The starting design is a 93-residue helical minibinder, and it has no well-defined place to sit on its target, a DUF2442 domain-containing protein from an Acidobacteriota bacterium. All structures here are computed, and every gain or loss in binding is a prediction rather than a measurement.

The target sequence is: MKSLILVTSARYISDYTLELTFSDGLKAEIDFTYWIKKYPFFKPLENIDYFKNFSLDGWTVVWENGADIAPETLYQIALQNQQLQAA

The binder starts as: MSEEEREKFKNAIRALAALAEFMGFGYVARRTLEFLDENIDKVPPEVIASSLGEIGYILLKNADDEELKEEKKRAVEALDEIFGGKFSEFLNQ

Each trial edits the binder and is compared with the baseline, the best design up to that point.

What happens if we change asparagine 62 to isoleucine and leucine 68 to lysine? The calculation disfavors the pair. Helix 3 trades a polar side chain for a greasy one and helix 4 gains a charge, but the binder still finds no reliable position, so there are no contacts to explain the drop.

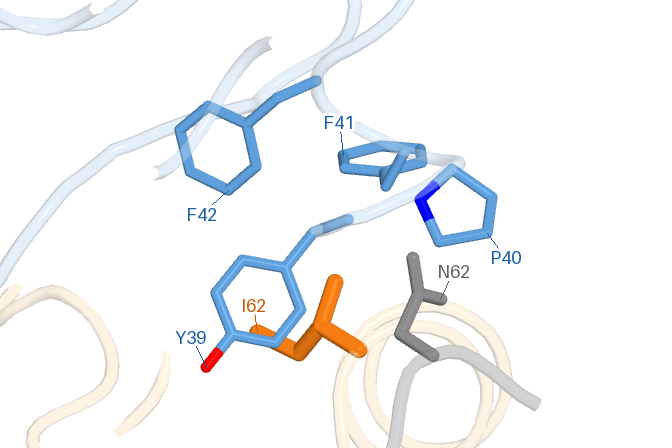
Asparagine 62 to isoleucine, with the old side chain in gray, the new one in orange and the target's Tyr39, Pro40, Phe41 and Phe42 in blue. Each close-up shows one of several predicted models, with close polar atoms joined by dashes; the description keeps to bonds found in a majority of the models.

How about tyrosine 27 to lysine, arginine 30 to tyrosine and asparagine 62 to tryptophan? This set is disfavored too. Helix 2 has its ring and positive charge swapped around, and helix 3 gains bulk, yet the placement stays uncertain.

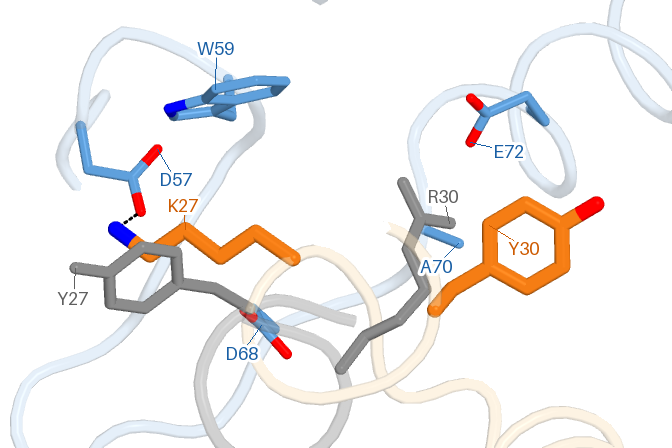
Tyrosine 27 to lysine and arginine 30 to tyrosine, with the target's Asp57, Trp59, Asp68, Ala70 and Glu72.

And glycine 26 to methionine, valine 28 to tyrosine and asparagine 62 to tryptophan? Again the calculation prefers the starting design. Three larger side chains offer more surface to bury, but no dependable interface appears.

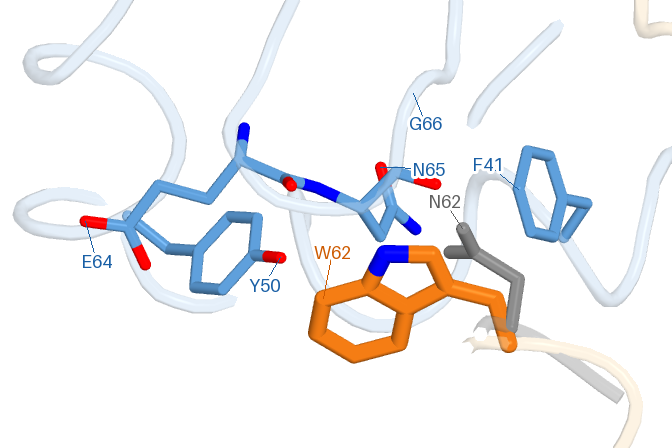
Asparagine 62 to tryptophan, with the old binder laid onto the new pose near the target's Phe41, Tyr50, Glu64, Asn65 and Gly66.

What do glycine 26 to tyrosine and serine 51 to alanine do? They are strongly favored by the calculation and give us a new baseline, now with a definite pose. The binder's Tyr26, in the loop before helix 2, rests against the target's Phe41. Its main chain forms hydrogen bonds with the target's Asp68, including one from backbone to backbone.

Replacing a flexible glycine may steady the loop while supplying a ring to cover Phe41. Ala51, in helix 3, makes no lasting contact with the target, though alanine could help by stabilizing the helix. The edits arrive together, so neither can take sole credit.

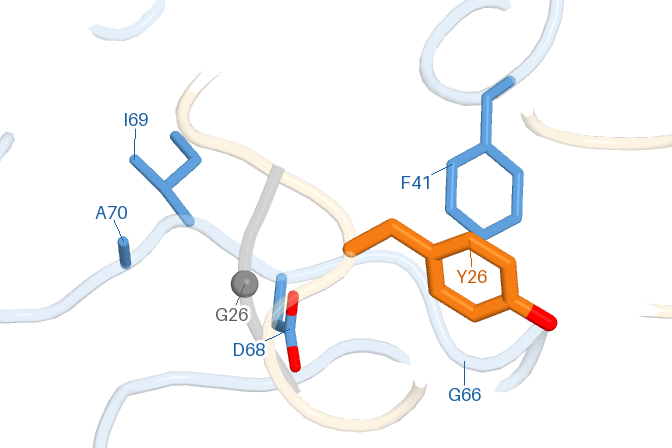
Glycine 26 to tyrosine, with the target's Phe41, Gly66, Asp68, Ile69 and Ala70.

What follows from tyrosine 26 to histidine, tyrosine 27 to glutamate and lysine 61 to tyrosine? The calculation strongly disfavors them, and the pose is no longer reliable. In the baseline, the binder's Tyr27 lies against the target's Trp59, Ala70 and Pro71, with its backbone hydrogen-bonded to Asp68. Glutamate would cover that nonpolar patch poorly and bring like charges together. The ring next to the target's Phe41 also becomes smaller, and Lys61, which only grazed the target's Pro40, is replaced, so the cause may be shared.

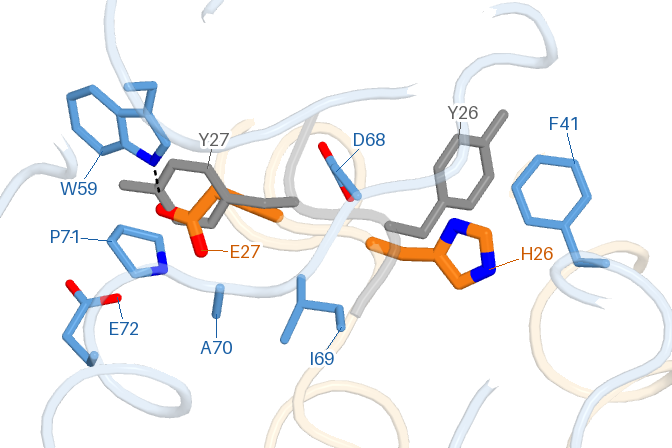
Tyrosine 27 to glutamate and tyrosine 26 to histidine, with the target's Phe41, Trp59 and Asp68 through Glu72.

What about tyrosine 27 to phenylalanine with isoleucine 58 to tyrosine? The pair is heavily disfavored, leaving the binder without a clear placement. The first edit only removes a hydroxyl. The second puts a large ring in helix 3 where Ile58 met the target's Phe41, so crowding is plausible, though untested on its own.

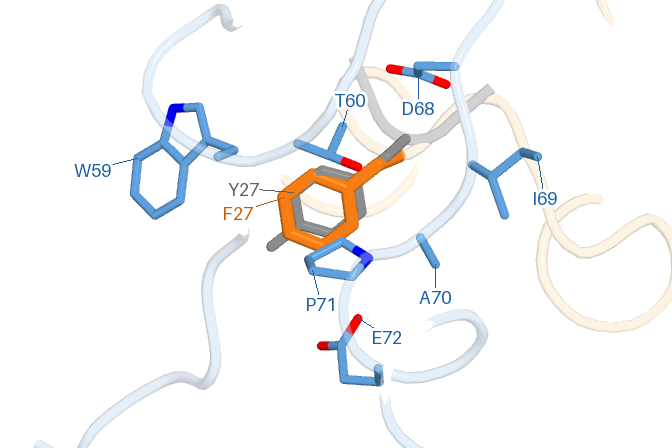
Tyrosine 27 to phenylalanine, with the target's Trp59, Thr60 and Asp68 through Glu72.

How do tyrosine 27 to glutamate and aspartate 65 to lysine fare? They are disfavored by a wide margin, and the pose dissolves. The binder's Asp65, in the loop after helix 3, formed a salt bridge with the target's Lys38. A lysine there would be expected to repel it, just as the ring against the target's Trp59 is removed.

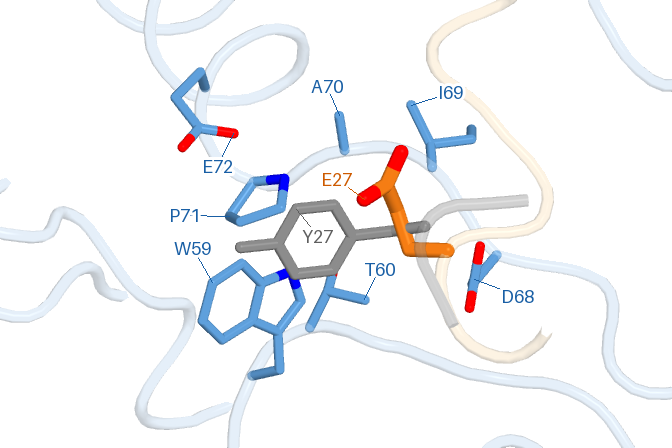
Tyrosine 27 to glutamate, with the target's Trp59, Thr60 and Asp68 through Glu72.

What if we make phenylalanine 25 to tryptophan and aspartate 65 to glutamine? The calculation comes down firmly against this, with no trustworthy pose. The binder's Phe25 nestles among the target's Tyr39, Phe41, Phe42 and Ile69, a hydrophobic pocket that may be too tight for tryptophan. Glutamine, meanwhile, lacks the charge to pair with the target's Lys38.

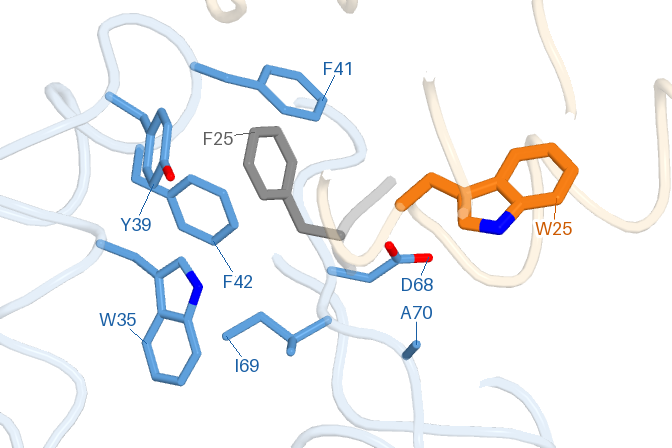
Phenylalanine 25 to tryptophan, laid onto the earlier pose beside the target's Trp35, Tyr39, Phe41, Phe42 and Asp68 through Ala70.

Where do tyrosine 26 to glycine and asparagine 62 to serine lead? To a strongly disfavored design whose position is uncertain. The binder's Asn62 touched the target's Tyr39 and Phe41 and hydrogen-bonded to the Phe41 backbone. Serine may be too short for that job, and glycine has no ring to offer, so Phe41 probably loses support from both helix and loop.

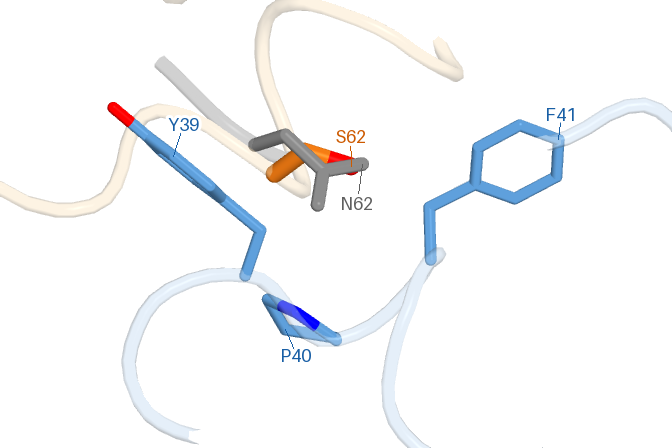
Asparagine 62 to serine, with the target's Tyr39, Pro40 and Phe41.

What is the effect of glycine 24 to arginine, valine 28 to arginine and arginine 31 to isoleucine? The calculation disfavors them sharply and cannot place the binder with confidence. Gly24 used its backbone to hydrogen-bond with the target's Ala70 backbone and Thr73, a close approach that may leave little room for a side chain. In helix 2, Val28 made a backbone hydrogen bond to the target's Asp68, and Arg31 lay against Trp59, which the shorter isoleucine may not reach.

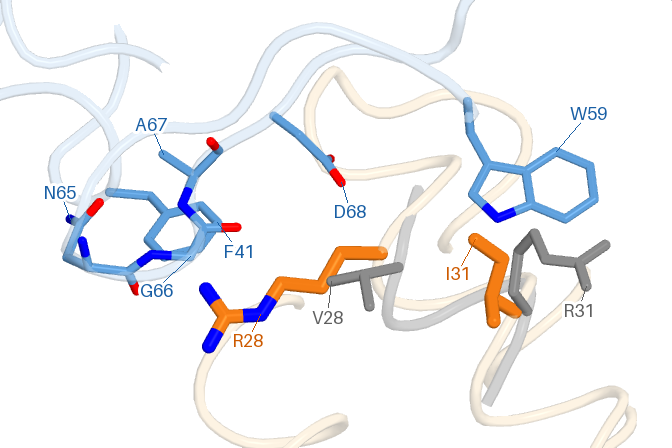
Arginine 31 to isoleucine and valine 28 to arginine, laid onto the earlier pose beside the target's Phe41, Trp59 and Asn65 through Asp68.

How does phenylalanine 25 to proline go with tyrosine 27 to phenylalanine? The combination is strongly disfavored, and the defined interface disappears. Proline takes the aromatic ring out of the target's pocket and restricts the backbone in the middle of a hydrogen-bonding loop. That looks more disruptive than losing the hydroxyl at 27, but the trial cannot separate the two.

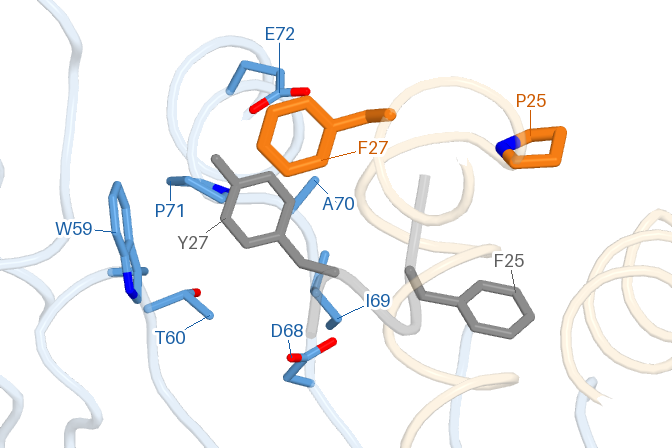
Tyrosine 27 to phenylalanine and phenylalanine 25 to proline, laid onto the earlier pose beside the target's Trp59, Thr60 and Asp68 through Glu72.

What of phenylalanine 25 to valine, tyrosine 26 to alanine and isoleucine 58 to phenylalanine? These are also far less favored than the baseline, with no settled pose. All three original side chains touched the target's Phe41. Shrinking two and enlarging the third keeps the surface hydrophobic but probably spoils its shape.

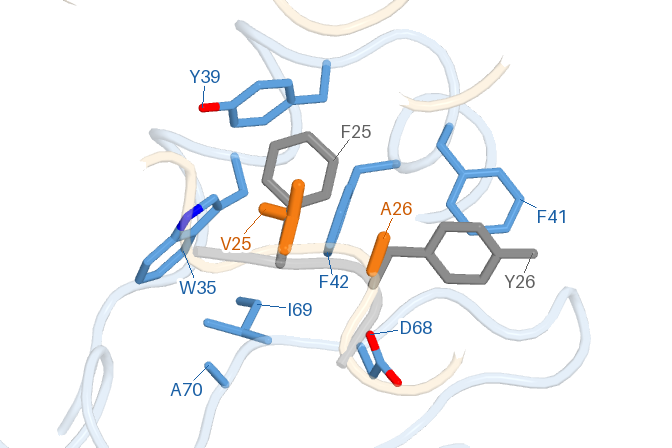
Phenylalanine 25 to valine and tyrosine 26 to alanine, with the target's Trp35, Tyr39, Phe41, Phe42 and Asp68 through Ala70.

What comes of phenylalanine 25 to methionine and tyrosine 27 to valine? The calculation strongly disfavors the pair, although the binder stays docked. Met25 still reaches the target's Tyr39 and Phe42, but not Phe41 or Ile69. Val27 keeps the backbone hydrogen bond and touches the target's Trp59, Asp68 and Ala70, but misses Pro71. The binder's Gly24 also loses its bond to Thr73. These side chains seem to fill the site less completely than the rings did.

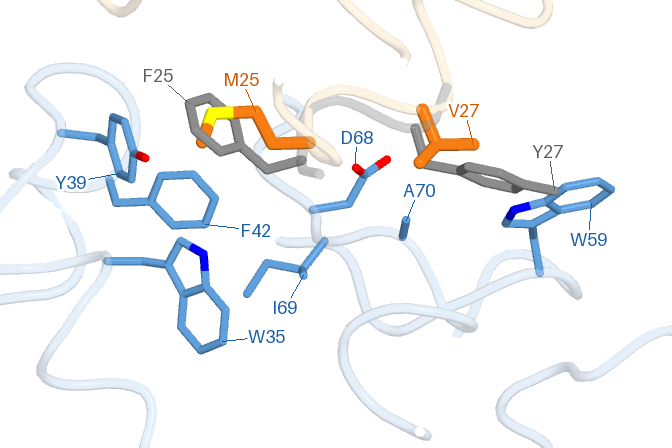
Phenylalanine 25 to methionine and tyrosine 27 to valine, with the target's Trp35, Tyr39, Phe42, Trp59 and Asp68 through Ala70.

Suppose we try tyrosine 26 to proline, lysine 61 to phenylalanine and asparagine 62 to glutamine? The result is heavily disfavored, and the placement becomes doubtful. Proline has no backbone NH to donate, which threatens the bonding to the target's Asp68. The longer glutamine may misalign the hydrogen bond to the target's Phe41, and any benefit from a ring near Pro40 is hidden.

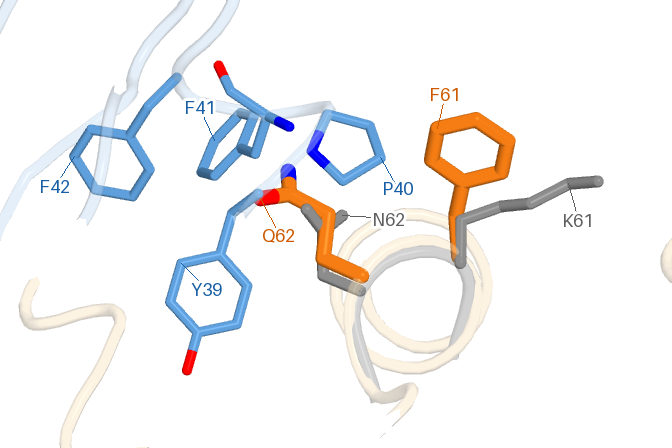
Asparagine 62 to glutamine and lysine 61 to phenylalanine, laid onto the earlier pose beside the target's Tyr39 through Phe42.

What do we get from glycine 53 to alanine and aspartate 64 to leucine? This pair is favored by the calculation and joins the baseline. Asp64 had no consistent partner, whereas Leu64 settles against the target's Lys38 and Tyr39. The long stem of a lysine and the face of a tyrosine both suit a nonpolar neighbor. The binder's Phe25 now also reaches the target's Trp35. Position 53 stays out of contact, though alanine may firm up helix 3.

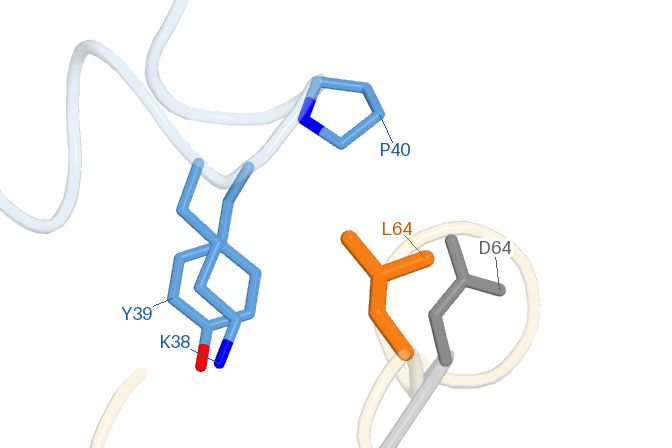
Aspartate 64 to leucine, with the target's Lys38, Tyr39 and Pro40.

How does this baseline respond to tyrosine 26 to glycine and tyrosine 27 to phenylalanine? The edits are strongly disfavored, even though the pose survives. Phe27 keeps the contacts that tyrosine made, and Gly26 keeps its backbone hydrogen bonds to the target's Asp68. What goes missing is the contact between position 26 and the target's Phe41. That suggests the Tyr26 ring matters, although a cost from the lost hydroxyl at 27 cannot be excluded.

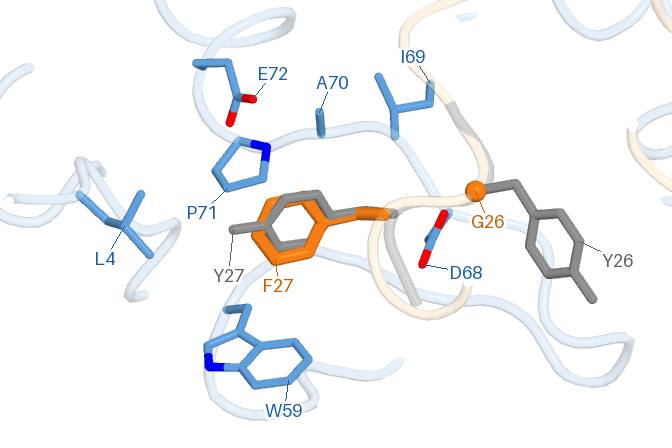
Tyrosine 27 to phenylalanine and tyrosine 26 to glycine, with the target's Leu4, Trp59 and Asp68 through Glu72.

What about phenylalanine 25 to leucine and tyrosine 26 to aspartate? The calculation strongly disfavors them, and no convincing pose remains. Leucine probably underfills the target's aromatic pocket, while aspartate replaces the ring on Phe41 with a negative charge near the target's Asp68.

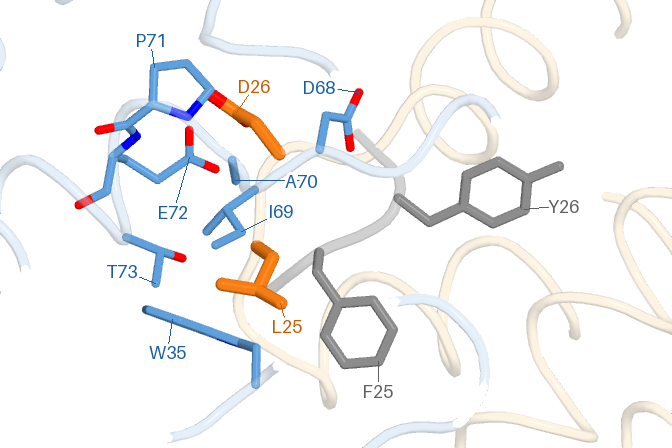
Phenylalanine 25 to leucine and tyrosine 26 to aspartate, laid onto the earlier pose beside the target's Trp35 and Asp68 through Thr73.

How do valine 28 to lysine, valine 47 to lysine and lysine 61 to glutamate work out? The calculation favors them, and all three are kept. Glu61 sits against the target's Pro40, which Lys61 only brushed. Lys28 retains the backbone hydrogen bond to the target's Asp68, and its charge may complement that acid, though no salt bridge is seen. Position 47, in helix 3, has no stable target contact before or after. These modest contact changes only partly explain the gain.

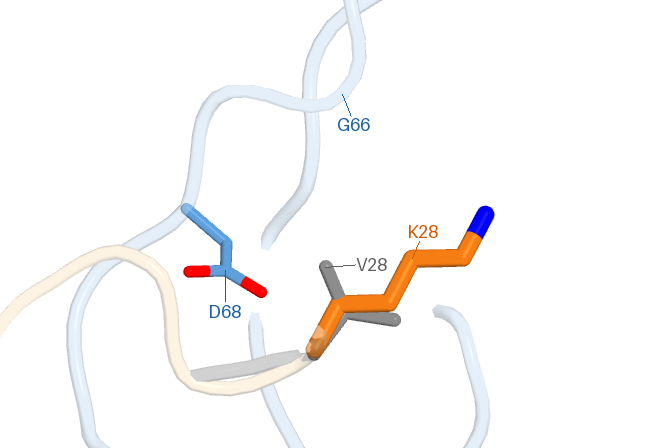
Valine 28 to lysine, with the target's Gly66 and Asp68.

That design is the best overall, with a well-defined modelled interface, and the calculation favors it far above the start. It carries Tyr26, Lys28, Lys47, Ala51, Ala53, Glu61 and Leu64.

Its sequence is: MSEEEREKFKNAIRALAALAEFMGFYYKARRTLEFLDENIDKVPPEKIASALAEIGYILLENALDEELKEEKKRAVEALDEIFGGKFSEFLNQ

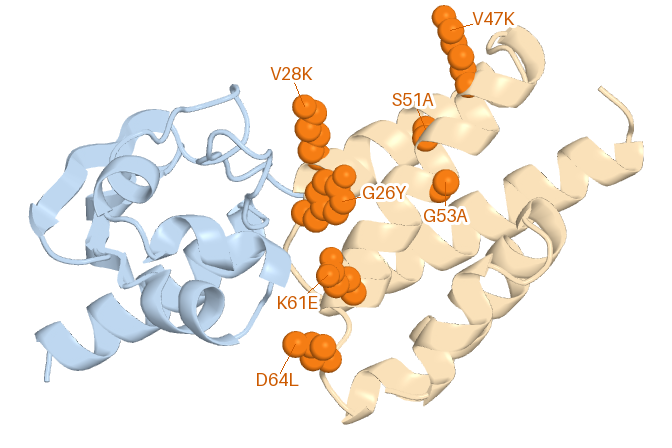
The final complex, with the target in pale blue, the binder in pale orange and the side chains that differ from the start as orange spheres.

For this target, the predictions favor a run of three aromatic residues on the binder. Phe25 fills the pocket formed by the target's Trp35, Tyr39, Phe41, Phe42 and Ile69. Tyr26 covers Phe41, and Tyr27 lies against Trp59, Ala70 and Pro71. The backbone around them should stay free to hydrogen-bond, from Gly24 to the target's Ala70 and Thr73 and from positions 26 to 28 to its Asp68.

Around that core, the favored design uses nonpolar Ile58 against the target's Phe41, the amide of Asn62 to reach the Phe41 backbone, Glu61 against Pro40, and nonpolar Leu64 against Lys38 and Tyr39. Opposite charges complete the interface, with the binder's Arg30, Arg31 and Asp65 pairing with the target's Glu72, Asp57 and Lys38, respectively.

The predictions argue against shrinking or enlarging Phe25, putting proline or acidic residues in the aromatic run, adding bulk at 24 or 58, and removing the negative charge at 65. Since every trial combines edits, these are patterns across designs rather than isolated effects of single residues.